# An antibody Fv against the PUA domain of glutamate 5-kinase

The starting design is an antibody Fv whose heavy chain (HC) and light chain (LC) sit across the helices and adjoining loops of its target, the PUA domain of glutamate 5-kinase from Laribacter hongkongensis. All structures and binding outcomes here are computed, and none has been measured.

Target sequence: AGRLVLDDGAARAVTARHTSLLPIGVIAVEGEFLRGDAVACVNSDGREVARGLANYSSDEARMIMRHPTRDIERLLGYV

Starting design: VH: QITLKESGPTLVKPTQTLTLTCTVSGFSVARHSVHWIRQPPGKALEWLGVIFSNGNTGYNAAFMSRLTITKDNSKNQVVLTMNNMDPVDTATYYCARQGDVGPALEYWGQGTLVTVSS VL: DIQMTQSPSSLSASVGDRVTITCKASQDINKFLAWYQQKPGKAPKLLIYDASTRFTGVPDRFSGSGYGTDFTFTISSLQPEDIATYFCQQYYLTPWTFGQGTKLEIK

Folding the sequences together gives this model.
Amino acid sequence: AGRLVLDDGAARAVTARHTSLLPIGVIAVEGEFLRGDAVACVNSDGREVARGLANYSSDEARMIMRHPTRDIERLLGYV
Amino acid sequence: QITLKESGPTLVKPTQTLTLTCTVSGFSVARHSVHWIRQPPGKALEWLGVIFSNGNTGYNAAFMSRLTITKDNSKNQVVLTMNNMDPVDTATYYCARQGDVGPALEYWGQGTLVTVSS
Amino acid sequence: DIQMTQSPSSLSASVGDRVTITCKASQDINKFLAWYQQKPGKAPKLLIYDASTRFTGVPDRFSGSGYGTDFTFTISSLQPEDIATYFCQQYYLTPWTFGQGTKLEIK
């Protein structure tokens, strides 16, 4: 199954506030998944802190993770 | 074993439409993205675009007016269509896939040289 | 678009030499840079990604460094099989762009 590895700040934000996960907070993308698949969010220790439906496939997520920008269209080349 | 292979015409006349097919094995285009890149002889590689697992496409704006990338999941094929070919479009065309640890292009087809000439 | 400029365009060195190739991005690309090896008539092979991470199976004589705009690729001890063209690629923003390449020859 698919997993999103979060930095500690992002992990706390997701756990405490149920906020949307920003690309900069994702430090690794593990496994293979499609948009709409269930994915686990894990902290740096490997412990699951959340689950949700993927907004992006694993290939897309790897293009956008760790980026400081939120302009997804520029990262993926969408017109 | 993951493989990609480009096929199609090797000679195209100016103004004609180029159609190239990338046939993949060892993975599904329904689950993975495929990129198209070309290399004019003796020149730098140029990224053309990508088709994602859900069928959405990203394009290099320099080519988007005449470039279409499509796929057929049942055949495990991705198709590049480029209209109004010109001699400057002479290049080796590659399809490629991202790696499993990041977006860098880990898997490449062998490439196919397309010559655009009268 | 982000321009990638490599130096030098060509390089001749002896077996055992340390070889250094540089790549400069026209804007900050963080660490989102790869290095490829390409031999005549062949597809590129990935050597380094994320500026400094060696791809699986790549000999440790190949290394990369840099962040932001200035990146360096090094072959610590040149081998005969290293004759190729080497080029960088940014994957920070689309369109992804490539350096023009450095043709490496053995004296």
């Amino acid at each position: 199954a698919g997993r999103l590895v979060l930095d500690d700040g992002a992990a706390r934000a997701v756990t405490a506030r149920h906020t949307s996960l920003l690309p900069i907070g994702v430090i690794a993308v593990e496994g293979e998944f499609l948009r709409g698949d269930a994915v686990a969010c894990v902290n740096s220790d490997g412990r699951e802190v959340a689950r949700g439906l993927a907004n992006y496939s694993s290939d897309e997520a790897r293009m956008i993770m760790r980026h400081p920008t939120r302009d997804i269209e520029r990262l993926l080349g969408y017109v | 074993q993951i493989t990609l292979k480009e096929s199609g015409p090797t000679l195209v006349k100016p103004t004609q439409t180029l159609t190239l097919t990338c046939t993949v094995s060892g993975f599904s285009v329904a689950r993975h993205s495929v990129h198209w890149i070309r290399q004019p002889p003796g020149k730098a590689l140029e990224w053309l675009g990508v088709i994602f697992s859900n069928g959405n496409t990203g394009y290099n704006a320099a080519f988007m007016s005449r470039l279409t990338i499509t796929k057929d999941n049942s055949k495990n094929q991705v198709v590049l269509t480029m209209n109004n070919m010109d001699p400057v479009d002479t290049a080796t065309y590659y399809c490629a896939r991202q790696g499993d640890v990041g977006p860098a292009l880990e898997y490449w087809g062998q490439g196919t040289l397309v010559t655009v000439s009268s | 678009d982000i321009q990638m400029t490599q130096s030098p365009s060509s390089l001749s060195a002896s077996v055992g030499d340390r070889v250094t190739i540089t790549c400069k991005a026209s804007q900050d690309i963080n660490k989102f840079l790869a290095w490829y090896q390409q031999k005549p008539g062949k597809a590129p092979k990935l050597l380094i990604y994320d500026a400094s991470t060696r791809f699986t199976g790549v000999p440790d004589r190949f290394s990369g460094s840099g962040y932001g705009t200035d990146f360096t690729f090094t072959i610590s001890s040149l081998q005969p099989e290293d004759i190729a063209t080497y080029f960088c690629q940014q994957y920070y923003l689309t369109p992804w762009t490539f350096g023009q390449g450095t043709k490496l020859e053995i004296k």

Numbering is sequential along each chain. Binder residues carry HC or LC; numbered residues without either belong to the target.

CDR-H1 meets the acidic Glu32 and Asp59, while HC Phe52, HC Pro103 and LC Trp96 gather around Met63. CDR-H2 reaches the loop bearing Gly77 and Tyr78, and the LC covers Arg66, His67, Arg74 and Leu75.

## The acidic patch at Glu32 and Asp59

The first design puts arginine in place of HC His32, which lies against Glu32 and hydrogen-bonds to it. Predicted affinity increases relative to the start. The arginine forms salt bridges with both Glu32 and Asp59, which probably outweigh its closeness to the like-charged Arg62. This design becomes the running best.

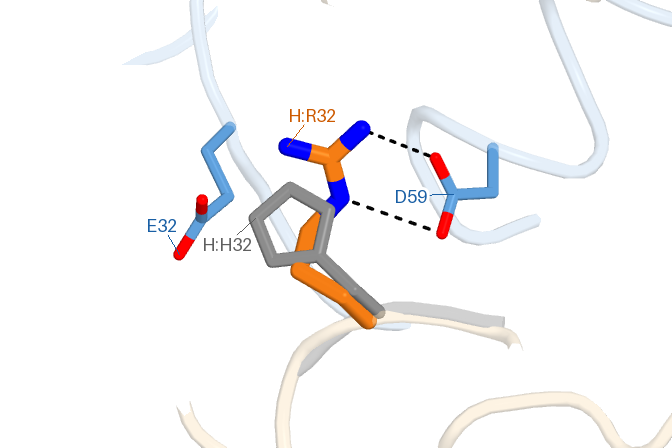
Arginine (orange) in place of HC His32 (gray), with target Glu32 and Asp59 (blue). The close-ups each come from a single predicted structure, whose polar contacts are dashed; only those that persist from model to model count as bonds in the text.

The next design has phenylalanine in place of HC Arg31, which pairs with Glu32 and rests on Leu34, and tyrosine in place of LC Phe32, which lies against Arg66 and His67. Binding is predicted to deteriorate sharply, and the running best stands. No reliable bound arrangement emerges. Losing the salt bridge is a plausible cause, but the two replacements cannot be separated.

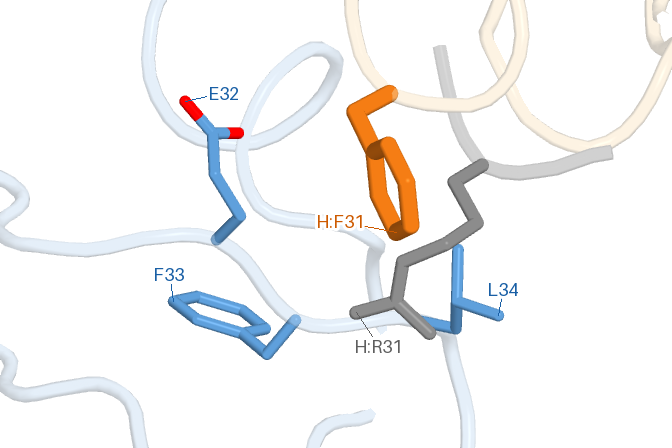
Phenylalanine in place of HC Arg31, with target Glu32, Phe33 and Leu34.

## The helix bearing Arg62 and Met63

Glutamate goes in place of HC Gly102, which only grazes Arg62. The computed verdict is that the replacement is inconsequential, and it is not kept. Despite its complementary charge, the glutamate also just brushes Arg62 and forms no salt bridge.

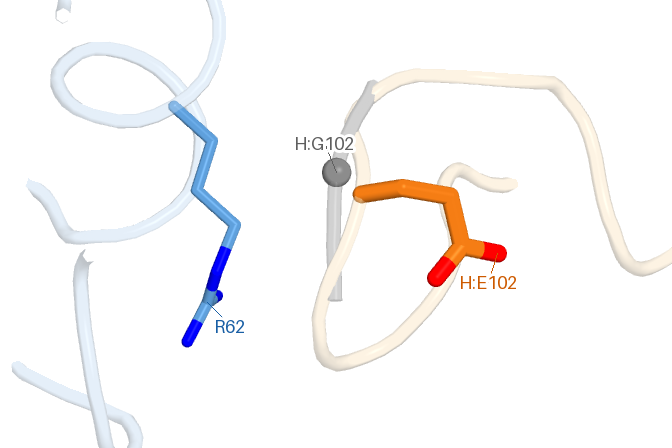
Glutamate in place of HC Gly102, with target Arg62.

Another design puts tryptophan in place of HC Phe52, which contacts Glu60, Met63, Leu76 and Tyr78, and serine in place of HC Gly99, which has no steady partner. Modelled binding appears unchanged, so neither is adopted. The tryptophan adds contact with Asp59 and a hydrogen bond to the Leu76 backbone, and the serine skims Arg62. Losses elsewhere, including the backbone hydrogen bond between HC Tyr59 and Gly77, may offset these gains.

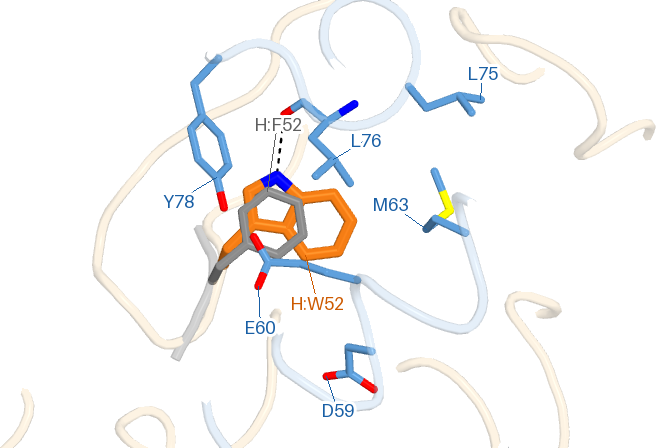
Tryptophan in place of HC Phe52, with target Asp59, Glu60, Met63, Leu76 and Tyr78.

Tyrosine is then tried in place of HC Gly102, at the fringe of Arg62. The predicted grip neither tightens nor loosens, and the glycine stays. The ring scarcely meets Arg62, suggesting that this position offers a large side chain little to hold.

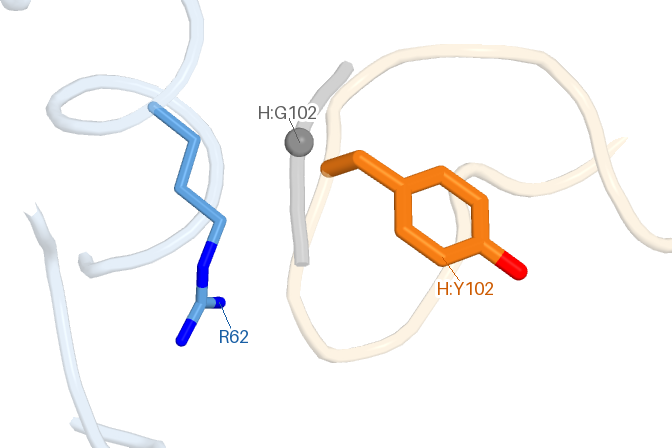
Tyrosine in place of HC Gly102, with target Arg62.

## The backbone near Leu75 and the charged flanks

One design combines asparagine in place of HC Gly58, which lightly touches Leu76, Gly77 and Tyr78, with aspartate in place of LC Lys31, which sits near the like-charged Arg66. Against the running best, predicted affinity increases greatly. The asparagine hydrogen-bonds to the backbone of Arg74 and Leu75 and settles against Leu76 and Gly77, while the aspartate forms a salt bridge with Arg66. An amide suits the exposed backbone at a helix end, and the charge reversal turns repulsion into attraction, so either or both may be responsible. Both are carried forward.

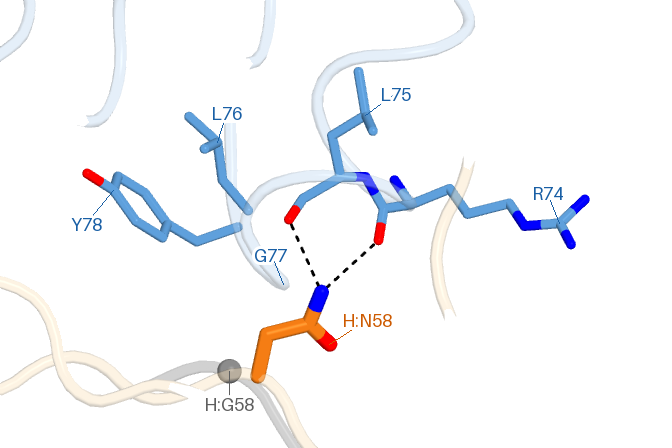
Asparagine in place of HC Gly58, with target Arg74, Leu75, Leu76, Gly77 and Tyr78.

Next come aspartate in place of HC Arg32, the partner of Glu32 and Asp59, and arginine in place of HC Phe52, which now covers Glu60, Met63 and Leu76. For this variant, binding is expected to deteriorate severely, and both are dropped. The complex cannot be modelled with confidence. Plausibly the aspartate repels the acidic patch, the arginine brings charge onto a largely nonpolar surface, or both.

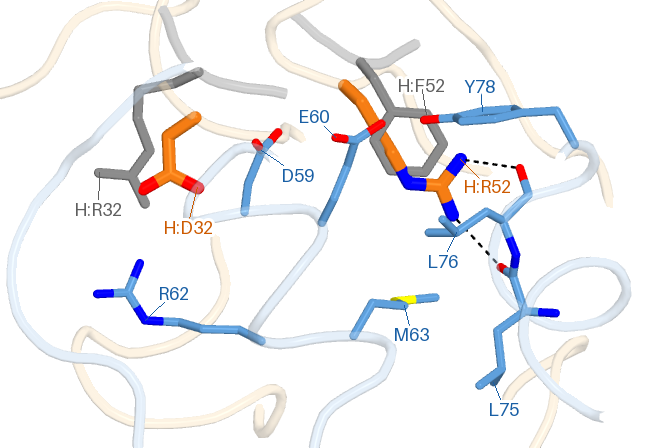
Arginine in place of HC Phe52 and aspartate in place of HC Arg32, with target Asp59, Glu60, Arg62, Met63 and Leu76.

## Met63 and the surrounding rim

Serine goes in place of HC Asn54, which grazes Glu60 and Tyr78, together with threonine in place of HC Gly99, which now grazes Arg62. The pair is computed to be beneficial, and this design becomes the running best. The serine has no stable contact and the threonine still only skims Arg62, so the contacts do not explain the gain.

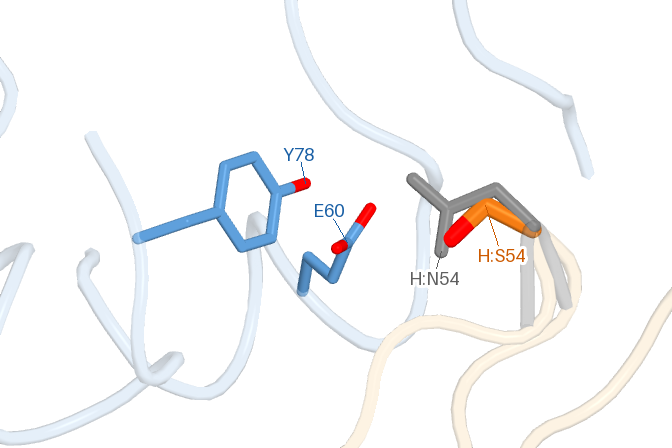
Serine in place of HC Asn54, with target Glu60 and Tyr78.

Leucine is put in place of LC Trp96, whose ring rests on Met63. Predicted binding is slightly reduced, and the tryptophan is retained. The leucine makes no lasting contact, probably because it is too short to reach Met63. The salt bridge from LC Asp50 to Arg66 and the hydrogen bond from HC Gln98 to Asp59 also disappear.

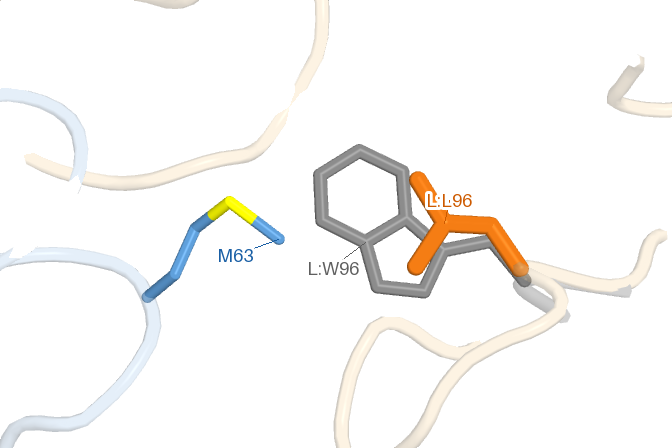
Leucine in place of LC Trp96, with target Met63.

## The stretch from Arg74 to Tyr78

A further design has phenylalanine in place of HC Asn56, which leans on Tyr78. The modelled grip is about as firm as before, leaving the running best as it is. The phenylalanine meets the same tyrosine and finds no new partner, so an aromatic ring seems to offer no advantage here.

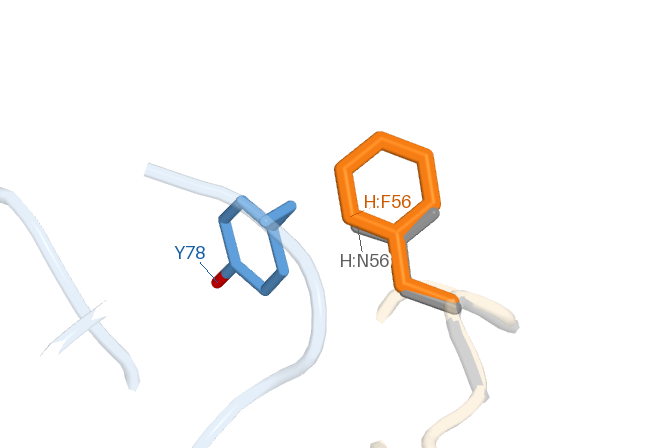
Phenylalanine in place of HC Asn56, with target Tyr78.

Methionine in place of HC Asn58, which bonds to the backbone of Arg74 and Leu75, is paired with leucine in place of HC Gly102, beside Arg62. Computed affinity decreases greatly, and neither is kept. The methionine touches only Leu76, the leucine reaches Met65, and the links from HC Gln98 to the Asp59 backbone and from LC Asp50 to Arg66 are lost. Since HC position 102 tolerates other large residues, the missing asparagine hydrogen bonds are the likelier cause, though no design isolates them.

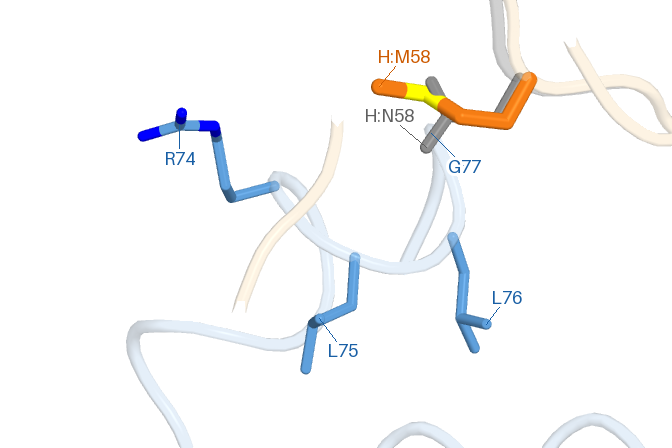
Methionine in place of HC Asn58, with target Arg74, Leu75, Leu76 and Gly77.

## The face from Asp59 to Arg66

Alanine goes in place of HC Ser33, which hydrogen-bonds to Asp59 through both backbone and side chain. Binding is predicted to deteriorate, so the serine stays. Alanine preserves the backbone bond but lacks the hydroxyl, and HC Arg32 and HC Gln98 lose their polar links to Asp59 as well. The hydroxyl therefore seems to organize a small network around this acid.

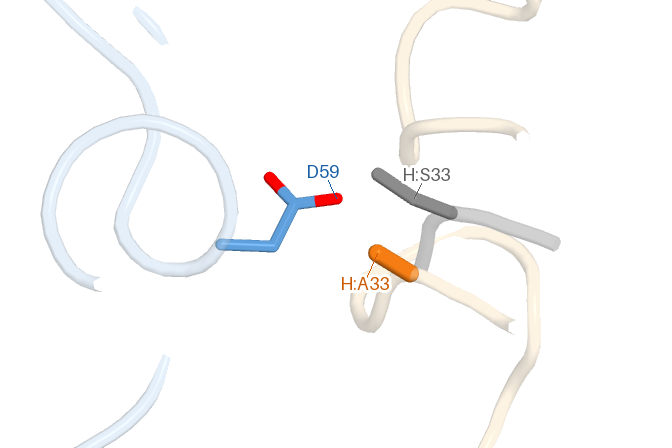
Alanine in place of HC Ser33, with target Asp59.

The following design has isoleucine in place of HC Asn56, against Tyr78, and aspartate in place of HC Pro103, which sits on Arg62 and Met63. The computed verdict is strongly detrimental, and the running best is unchanged. The isoleucine still meets Tyr78. The aspartate gains a salt bridge with Arg66 but gives up the proline's contacts, and both HC Arg31 and HC Arg32 lose their bridges to Glu32. The binder may shift without the rigid, nonpolar proline, although a share for the isoleucine cannot be excluded.

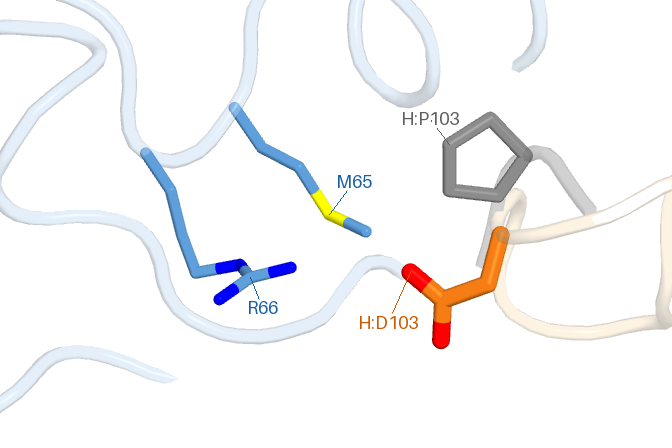
Aspartate in place of HC Pro103, with target Met65 and Arg66 and the old binder laid onto the new pose.

Isoleucine is tried in place of HC Val101, which brushes Arg62 and Met65. Predicted binding is essentially unchanged, and the valine remains. The isoleucine touches the same residues just as lightly, so its extra carbon probably buries little surface.

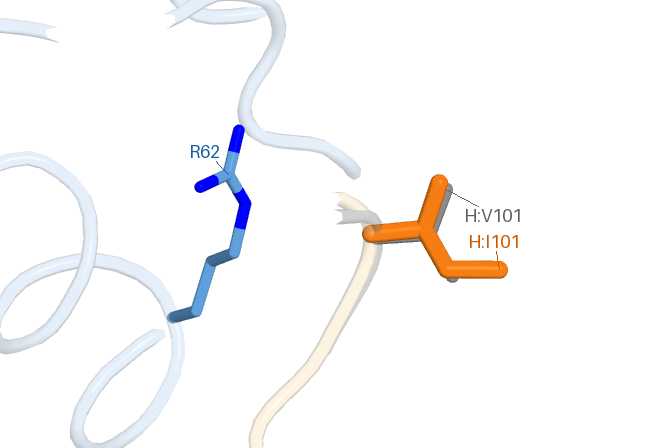
Isoleucine in place of HC Val101, with target Arg62.

Lysine in place of HC Ser33, the hydrogen-bond partner of Asp59, comes with alanine in place of HC Asn56, next to Tyr78. The modelled grip loosens greatly, and both are set aside. The alanine keeps contact with Tyr78. The lysine bonds to the Asp59 backbone and reaches Met63 but forms no salt bridge, while HC Arg32 and HC Gln98 again lose their polar links to Asp59. This echo of alanine at HC position 33 points to the missing serine, without ruling out the other replacement.

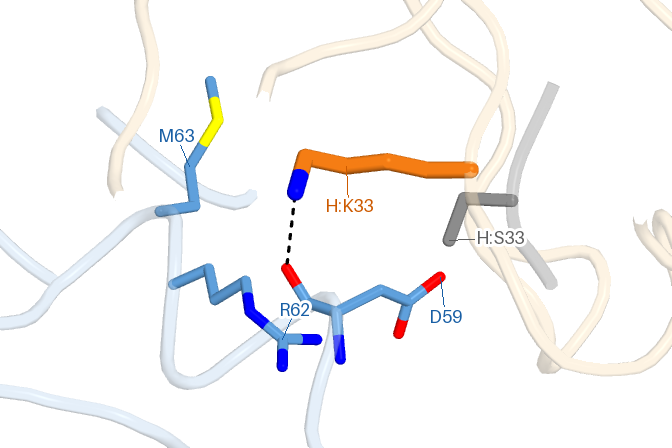
Lysine in place of HC Ser33, with target Asp59, Arg62 and Met63.

Serine goes in place of LC Asn30, which has no consistent contact with the target. Predicted affinity is maintained, and the replacement is not carried forward. The serine merely grazes Arg66, apparently too lightly to matter.

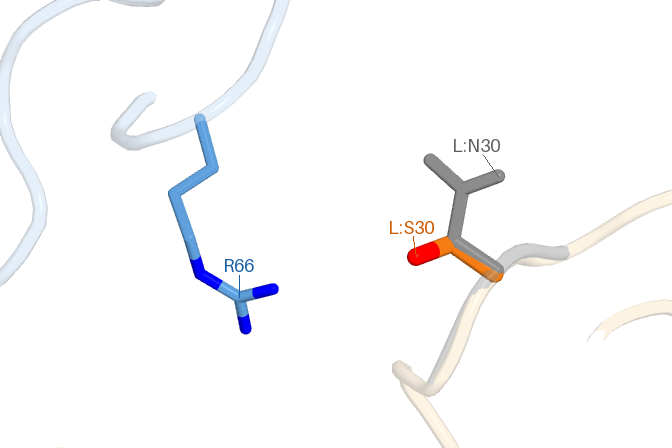
Serine in place of LC Asn30, with target Arg66.

## The whole interface

The best design overall carries HC Arg32, HC Ser54, HC Asn58, HC Thr99 and LC Asp31. Its interface is modelled with confidence, and it is predicted to bind far better than the start.

Final design: VH: QITLKESGPTLVKPTQTLTLTCTVSGFSVARRSVHWIRQPPGKALEWLGVIFSSGNTNYNAAFMSRLTITKDNSKNQVVLTMNNMDPVDTATYYCARQTDVGPALEYWGQGTLVTVSS VL: DIQMTQSPSSLSASVGDRVTITCKASQDINDFLAWYQQKPGKAPKLLIYDASTRFTGVPDRFSGSGYGTDFTFTISSLQPEDIATYFCQQYYLTPWTFGQGTKLEIK

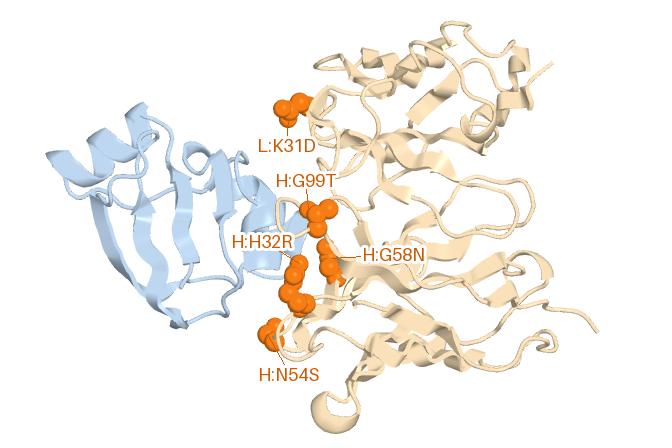
The final complex, with the target pale blue, the binder pale orange and the side chains that differ from the start as orange spheres.

The predictions favor complementary charge on both flanks: arginines at HC positions 31 and 32 for the patch of Glu32 and Asp59, and aspartates at LC positions 31 and 50 for Arg66. They favor a small hydroxyl at HC position 33 for Asp59, and an amide at HC position 58 for the backbone of Arg74 and Leu75. In the middle, the rings of HC Phe52, HC Pro103 and LC Trp96 cover Met63. Single replacements support HC Arg32, HC Ser33 and, more weakly, LC Trp96; the rest is inferred from paired replacements and contacts, and the benefit of HC Ser54 with HC Thr99 remains unexplained.

The predictions give little reason to add bulk at HC positions 56, 101 or 102. They argue against placing acid opposite the acidic patch, bringing charge into the rings around Met63, or giving up the short polar side chains that bond to Asp59 and the helix end.